# Fitting an antibody Fv to a YlbF family regulator

The target is a YlbF family regulator from Methanothermobacter: MVIDPRFYKEQVEELGIEGIEIDPSSEEEALRILREVEDAIRNLKRIRYNLHMDMRLIRREYLEKMRDPDIRGDVKRRRALMDERDNLLGPYEGVDRIIDTLLEQLEEASIFLREYAGLEIASTEEW

The starting binder is an antibody Fv: VH: QVQLQESGPGLVKPSETLSLTCTVSGFSISLEFWHWVRQAPGKGLEWLGVILGNIGTRYNTPFTSRLTISVDTSKNQFSLKLSSVTAADTAVYYCARDEYLPLEHWGQGTLVTVSS VL: EIVLTQSPDFQSVTPKEKVTITCRASQSVRNKLHWYQQKPDQSPKLLIKHANQLESGIPSRFSGSGSGTDFTLTINSLEAEDAATYYCQQSLRTPTTFGQGTKLEIK

The predicted pose of the binder on its target:
Amino acid sequence: MVIDPRFYKEQVEELGIEGIEIDPSSEEEALRILREVEDAIRNLKRIRYNLHMDMRLIRREYLEKMRDPDIRGDVKRRRALMDERDNLLGPYEGVDRIIDTLLEQLEEASIFLREYAGLEIASTEEW
Amino acid sequence: QVQLQESGPGLVKPSETLSLTCTVSGFSISLEFWHWVRQAPGKGLEWLGVILGNIGTRYNTPFTSRLTISVDTSKNQFSLKLSSVTAADTAVYYCARDEYLPLEHWGQGTLVTVSS
Amino acid sequence: EIVLTQSPDFQSVTPKEKVTITCRASQSVRNKLHWYQQKPDQSPKLLIKHANQLESGIPSRFSGSGSGTDFTLTINSLEAEDAATYYCQQSLRTPTTFGQGTKLEIK
Repeated sequence: MVIDPRFYKEQVEELGIEGIEIDPSSEEEALRILREVEDAIRNLKRIRYNLHMDMRLIRREYLEKMRDPDIRGDVKRRRALMDERDNLLGPYEGVDRIIDTLLEQLEEASIFLREYAGLEIASTEEW
Repeated sequence: QVQLQESGPGLVKPSETLSLTCTVSGFSISLEFWHWVRQAPGKGLEWLGVILGNIGTRYNTPFTSRLTISVDTSKNQFSLKLSSVTAADTAVYYCARDEYLPLEHWGQGTLVTVSS
Repeated sequence: EIVLTQSPDFQSVTPKEKVTITCRASQSVRNKLHWYQQKPDQSPKLLIKHANQLESGIPSRFSGSGSGTDFTLTINSLEAEDAATYYCQQSLRTPTTFGQGTKLEIK
């Protein structure tokens, strides 16, 4: 049902974001780099959406397990299920943190490149 | 097996720049979180900053103006430069890797003494 | 910045005793609280991650509990080799922070 979080990390690696150099020497070059940055942002957001959907499925599955009358009244069993859930979510949270960090840096780069090229800072869905 | 090893001068003069390198073996430096932490003699642990691969850095607030963390991917190394040092910067410096937030891999530490 | 306050600062303990160390965060860190052991002249060693997950290779006498703001590290039957300084660390918010440390000594 859910995808292995290593697959999501591989998708992020395949974007080649570490190879994008934010060092324009002209407005034309700044616009070229900006398109590359915007493509990376779009792809990261798609990957993050799918990753978050898997994390939500995991959380919902464990919430339903904790509704069982035999579980609900047993503090030890509920705590064990919460621990199991959190252990399963950990690797997904790790990839999510990588994506969030990359998005933050790329959004800053986008603002810099737009200013360099003489473009107005656009209102985006992130506002 | 992941191994981290700090290297650099053990003695730095006041007002100069402290420069350390962490060499990573058994693991690629790309898209991983790499930390610097220090510990003054007889004191607790102090987080300095982190870098994601060769892209994103975050520095602890007191160090924002003096600290640079960088990566050399061809050598699988990351580095710390701390400018304008004083005796208060005397410490054991550790490099560390986090996996899903805790720092599970640490270097052996290297003592840097700031003295004239 | 999230401040972590450990208790006690120092404790002298007898082998085989149960030892409890606490860490209190100034605001919730959910389960992003980790415990380290540091012996003299050594690097810190991860014991417990995410409040209650025992790191591979760590003896089962160590356990962690808590969430939110109140966390506990427990050593169920202290051994002489457990004499060390123990630190908690939160990793939910940047800057990541450490507690001031708890030193355990053998009586």

The site is mostly helical. Target residues Arg97, Ile98, Thr101, Leu102 and Gln105 line one helical face, with Lys9, Val12, Glu13 and Glu18 on one flank and Arg79, Asp83 and Asn87 on another.

Binder residues carry HC or LC for heavy or light chain, and unprefixed residues belong to the target. Numbering is sequential along each chain. Each mutant is compared with the parent sequence, meaning the best design so far. All structures and binding changes are computed, and none has been checked by experiment.

## The heavy-chain face

Does HC G56Y improve predicted binding to the target?

Result: Yes, it is an improvement, and this mutant becomes the parent sequence. HC Gly56 in CDR-H2 only grazes Gln105, whereas tyrosine lies against both Thr101 and Gln105. The added surface apparently outweighs losing the HC Leu52 contact with Ile98 and the HC Arg58 salt bridge to Glu104.

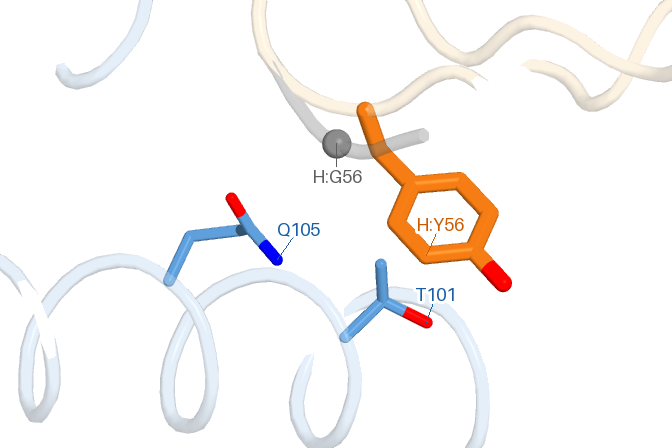
HC G56Y beside Thr101 and Gln105, with the old side chain gray, the new one orange and target residues blue. Each close-up shows one of several predicted models, with close polar atoms joined by dashes; some don't hold up in repeat predictions, and the text doesn't count them.

Do HC L52W, Y100R and L101H together strengthen the modelled hold?

Result: No, it becomes far weaker. In the parent sequence, HC Leu52 meets Thr101 and Leu102, HC Tyr100 covers Gly90, Pro91 and Gly94, and HC Leu101 rests on Arg97. The mutant cannot be placed reliably, so contacts cannot show which replacement is responsible.

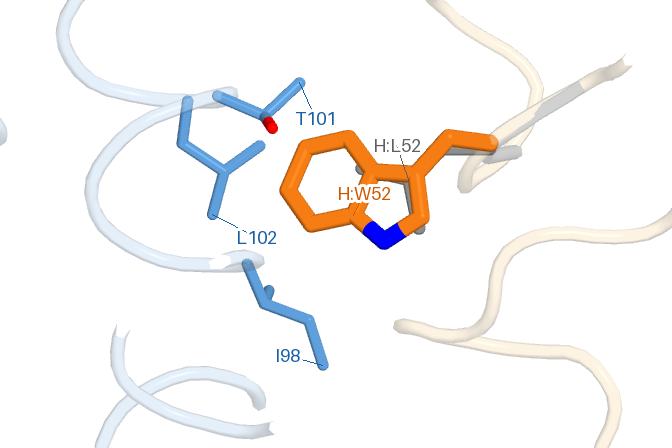
HC L52W, overlaid on the parent pose, with Ile98, Thr101 and Leu102.

Do HC F27D, Y56H and D98W reduce the predicted hold?

Result: Yes, greatly. HC His56 keeps Thr101 and hydrogen-bonds to Gln105, but neither HC Asp27 nor HC Trp98 finds a steady partner, and the HC Asp98 salt bridge to Arg97 disappears. The binder shifts, and CDR-H3 loses its packing against Gly90, Pro91 and Arg97. The missing bridge is a plausible cause, though it is not isolated here.

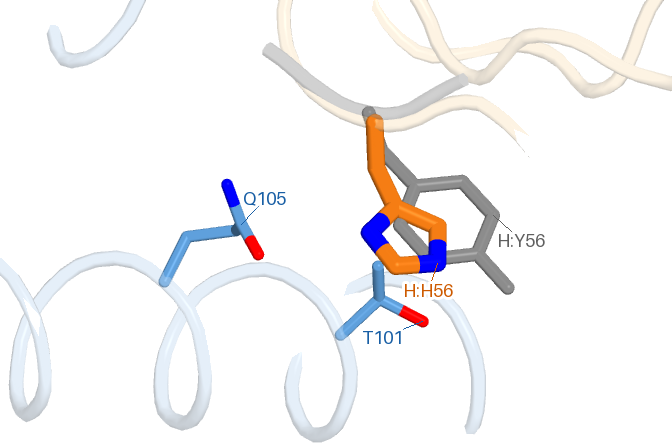
HC Y56H with Thr101 and Gln105.

Is HC I55T an improvement in computed binding?

Result: No, it is a regression. HC Ile55 in CDR-H2 nestles among Ile17, Glu18, Leu102 and Gln105. The smaller threonine trades that packing for hydrogen bonds to Gln105, and HC Arg58 regains Glu104. These polar contacts seem a poor substitute for nonpolar bulk.

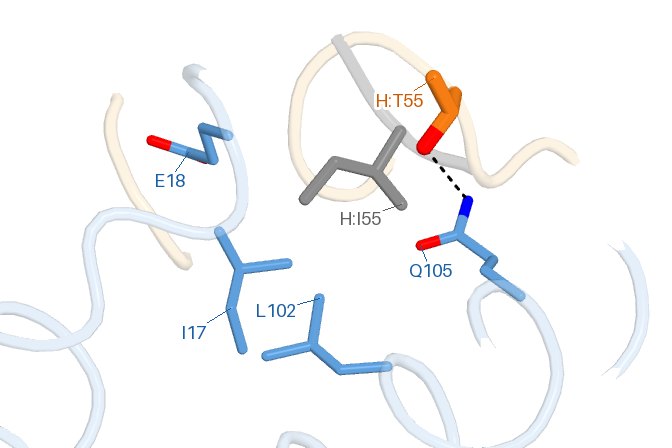
HC I55T with Ile17, Glu18, Leu102 and Gln105.

Do HC F33E, HC R58L and LC N52S strengthen predicted binding?

Result: No, it weakens sharply, and no dependable pose emerges. HC Phe33 in CDR-H1 lies across Arg97, Ile98 and Thr101, while the other two original residues only brush the target. Putting a charge where that ring sits is the likeliest problem, although all three change together.

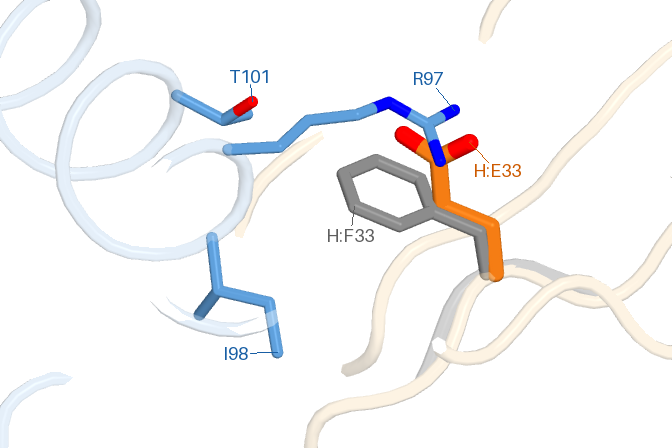
HC F33E, overlaid on the parent pose, with Arg97, Ile98 and Thr101.

Do HC S30Y, F33S and D98Q loosen the modelled hold?

Result: Yes, by a wide margin, leaving the pose uncertain. The mutant removes the HC Phe33 ring and the HC Asp98 charge, both partners of Arg97, and adds bulk where HC Ser30 skims Lys9, Glu13 and Glu18. Any of these could contribute.

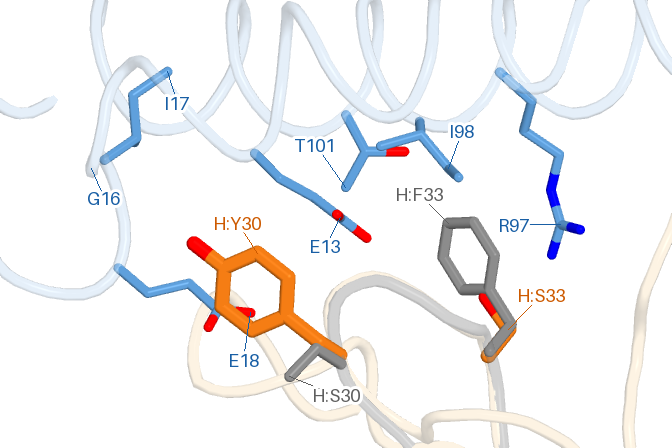
HC F33S and S30Y, overlaid on the parent pose, with target residues including Glu13, Glu18, Arg97 and Ile98.

## The flanks near Asp83 and Glu18

Does LC N52R improve predicted binding?

Result: Yes, and the replacement joins the parent sequence. LC Asn52 in CDR-L2 hardly reaches Arg79 and Asp83, while the longer arginine forms a salt bridge with Asp83. It also approaches the like-charged Arg79, but the attraction appears to prevail.

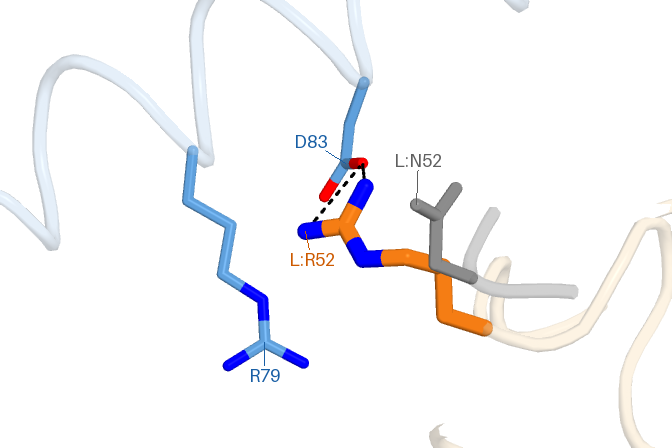
LC N52R with Arg79 and Asp83.

Do HC E32Y, N54T and I55L strengthen the computed hold?

Result: Yes, it strengthens, and all three are carried forward. HC Tyr32 gives up the glutamate's salt bridge to Lys9, and HC Thr54 brushes Glu18 and Ile20 where asparagine has no steady contact. HC Leu55 keeps Gln105 and exchanges Ile17, Glu18 and Leu102 for Leu106. Nearby, HC Ser30 gains a hydrogen bond to Glu18 and HC Leu31 settles against Lys9. This mutant alone cannot apportion the credit.

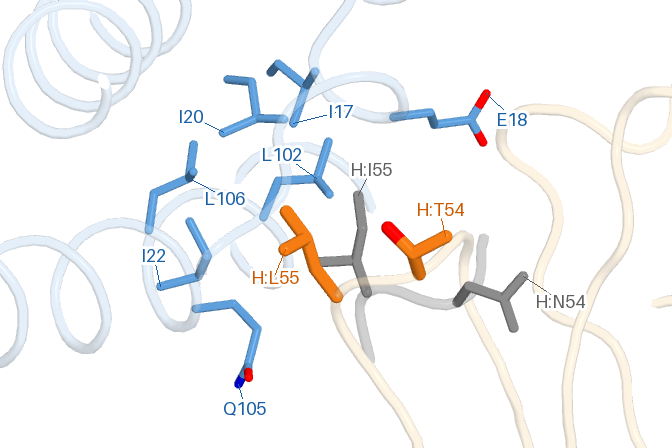
HC I55L and N54T with target residues including Glu18, Ile20, Gln105 and Leu106.

## Around Arg97 and Leu106

Does HC L101R reduce the predicted hold?

Result: Yes, severely. HC Leu101 in CDR-H3 leans on Arg97, so arginine would bring a long, positive side chain next to another. Repulsion or crowding is a reasonable inference, though there is no trustworthy pose to check.

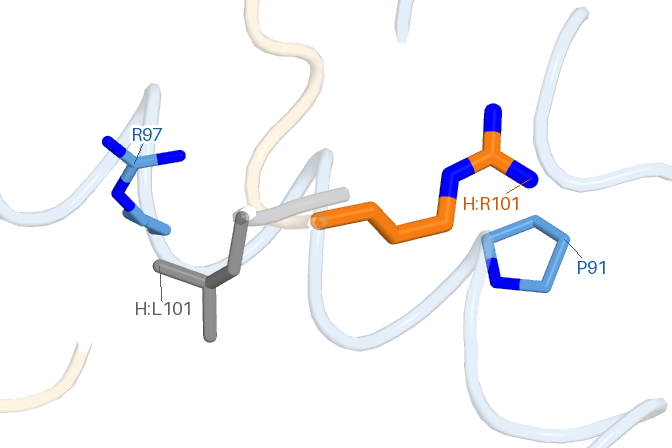
HC L101R, overlaid on the parent pose, with Pro91 and Arg97.

Is HC L55T an improvement in modelled binding?

Result: No, it is a large regression. Packing against Gln105 and Leu106 gives way to a hydrogen bond with Gln105, the binder shifts, and HC Leu52 loses Leu102. Threonine again falls short here, suggesting a need for a larger hydrophobic side chain.

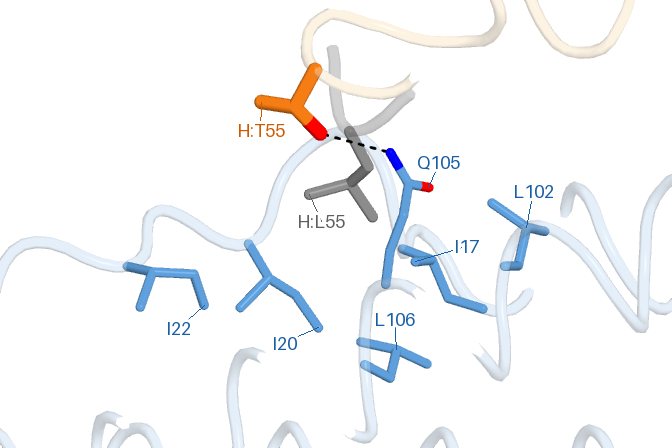
HC L55T with target residues including Leu102, Gln105 and Leu106.

## The CDR-H2 and CDR-L2 contacts

Does HC T54I strengthen predicted binding?

Result: No, it stays roughly where it is, and HC Thr54 remains. Isoleucine turns light contact with Glu18 and Ile20 into packing against Glu18 and Glu21. A hydrophobic group may gain little from such charged neighbours.

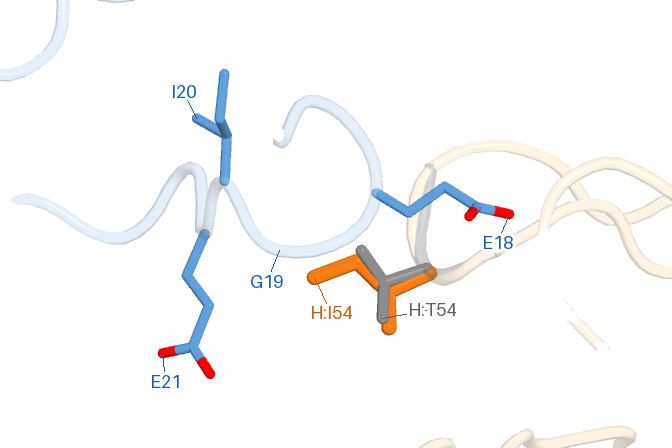
HC T54I with Glu18, Gly19, Ile20 and Glu21.

Does LC Q53H loosen the computed hold?

Result: No, the hold is about the same, and the parent sequence keeps glutamine. LC Gln53 skims Asp86 and Asn87, while histidine sits against Asp83 and Asn87 and hydrogen-bonds to the latter. These contacts may merely replace interactions with water.

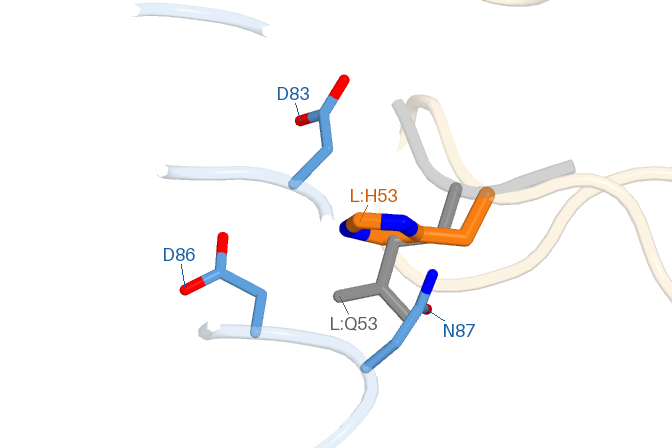
LC Q53H with Asp83, Asp86 and Asn87.

Does HC Y56K improve predicted binding?

Result: No, it is much worse. Lysine retains Thr101 and forms salt bridges with Glu104 and Glu108, and HC Arg58 also pairs with Glu104. However, the ring's contact with Gln105 goes, and HC Leu55 loses Leu106. Close packing here seems worth more than extra charge pairs.

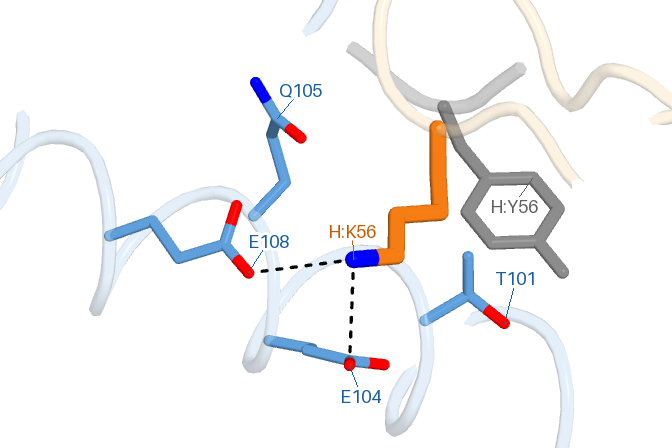
HC Y56K with Thr101, Glu104, Gln105 and Glu108.

## Val12 and the helix from Arg97 to Leu106

Does HC L31I strengthen the modelled hold?

Result: No, it becomes far weaker, with no reliable pose. HC Leu31 in CDR-H1 fits among Lys9, Val12, Glu13 and Ile98, with a backbone hydrogen bond to Lys9. Isoleucine is the same size but branches nearer the backbone, which may spoil that fit.

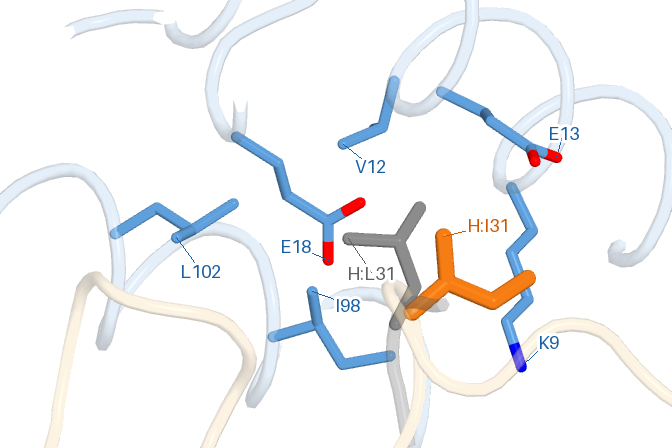
HC L31I, overlaid on the parent pose, with target residues including Lys9, Val12, Glu13 and Ile98.

Does HC L55I reduce the predicted hold?

Result: Yes, the hold is reduced. Both side chains meet Gln105 and Leu106, so the contacts do not explain the difference. This reversal does isolate the position, suggesting that leucine contributes to the earlier gain from HC E32Y, N54T and I55L.

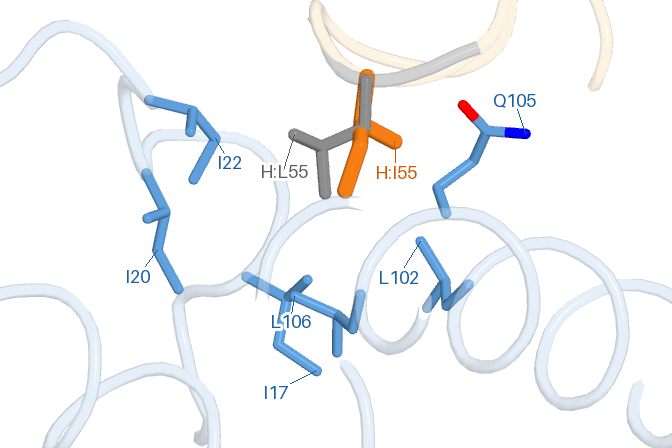
HC L55I with target residues including Ile17, Leu102, Gln105 and Leu106.

Is HC L101G an improvement in computed binding?

Result: No, it is neither clearly better nor worse, and leucine stays. Glycine gives up most of the contact with Arg97, while LC Arg52 gains packing against Arg79. The leucine side chain seems dispensable, so the penalty for HC L101R probably comes from what arginine adds.

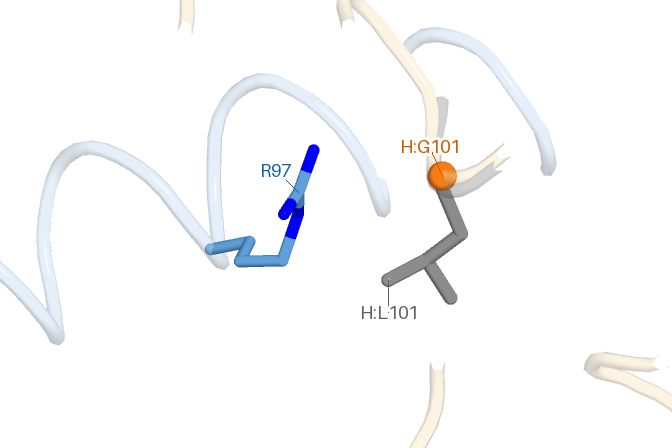
HC L101G with Arg97.

Does HC D98W strengthen predicted binding?

Result: No, it weakens greatly, and the mutant cannot be placed with confidence. Tryptophan removes the salt bridge to Arg97 and adds a bulky ring to CDR-H3, and either effect could matter. This replacement could by itself account for the earlier loss with HC F27D, Y56H and D98W.

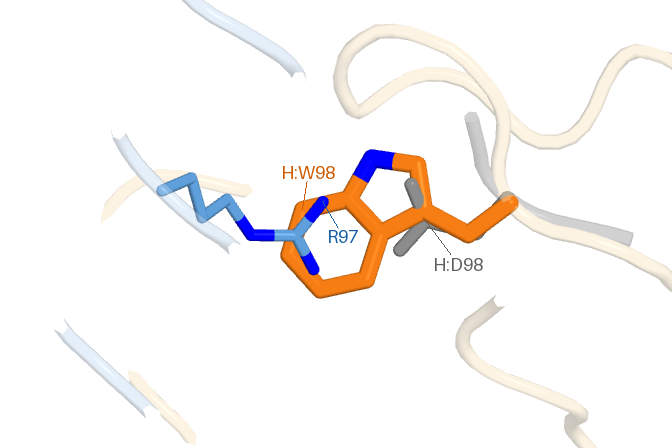
HC D98W, overlaid on the parent pose, with Arg97.

## The whole interface

The best design combines HC E32Y, N54T, I55L and G56Y with LC N52R. It is predicted to bind far better than the start, and its interface is modelled with confidence.

Its sequence is: VH: QVQLQESGPGLVKPSETLSLTCTVSGFSISLYFWHWVRQAPGKGLEWLGVILGTLYTRYNTPFTSRLTISVDTSKNQFSLKLSSVTAADTAVYYCARDEYLPLEHWGQGTLVTVSS VL: EIVLTQSPDFQSVTPKEKVTITCRASQSVRNKLHWYQQKPDQSPKLLIKHARQLESGIPSRFSGSGSGTDFTLTINSLEAEDAATYYCQQSLRTPTTFGQGTKLEIK

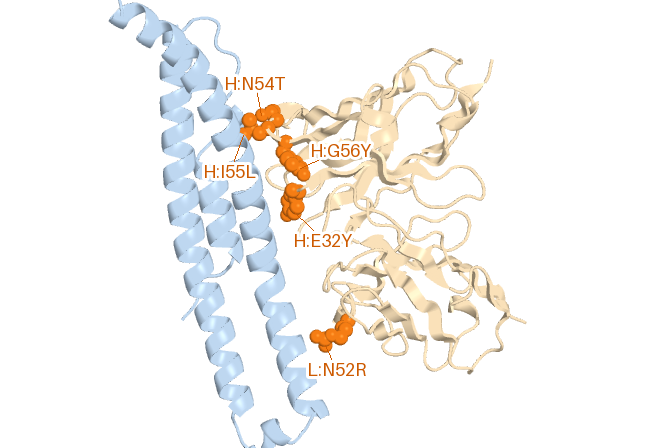
The final complex, with the target pale blue, the binder pale orange and side chains that differ from the start as orange spheres.

The predictions favor close packing along the target helices: leucine at HC 31 between Val12 and Ile98, leucine at HC 55 against Gln105 and Leu106, and tyrosine at HC 56 over Thr101 and Gln105. HC Phe33 and HC Leu52 also look worth keeping, though they are changed only in combinations. The favored charges are aspartate at HC 98 for Arg97 and arginine at LC 52 for Asp83.

There is some latitude at HC 54, HC 101 and LC 53. The predictions argue against arginine at HC 101, tryptophan at HC 98, isoleucine at HC 31 or HC 55, and trading the packing at HC 55 or HC 56 for hydrogen bonds or salt bridges.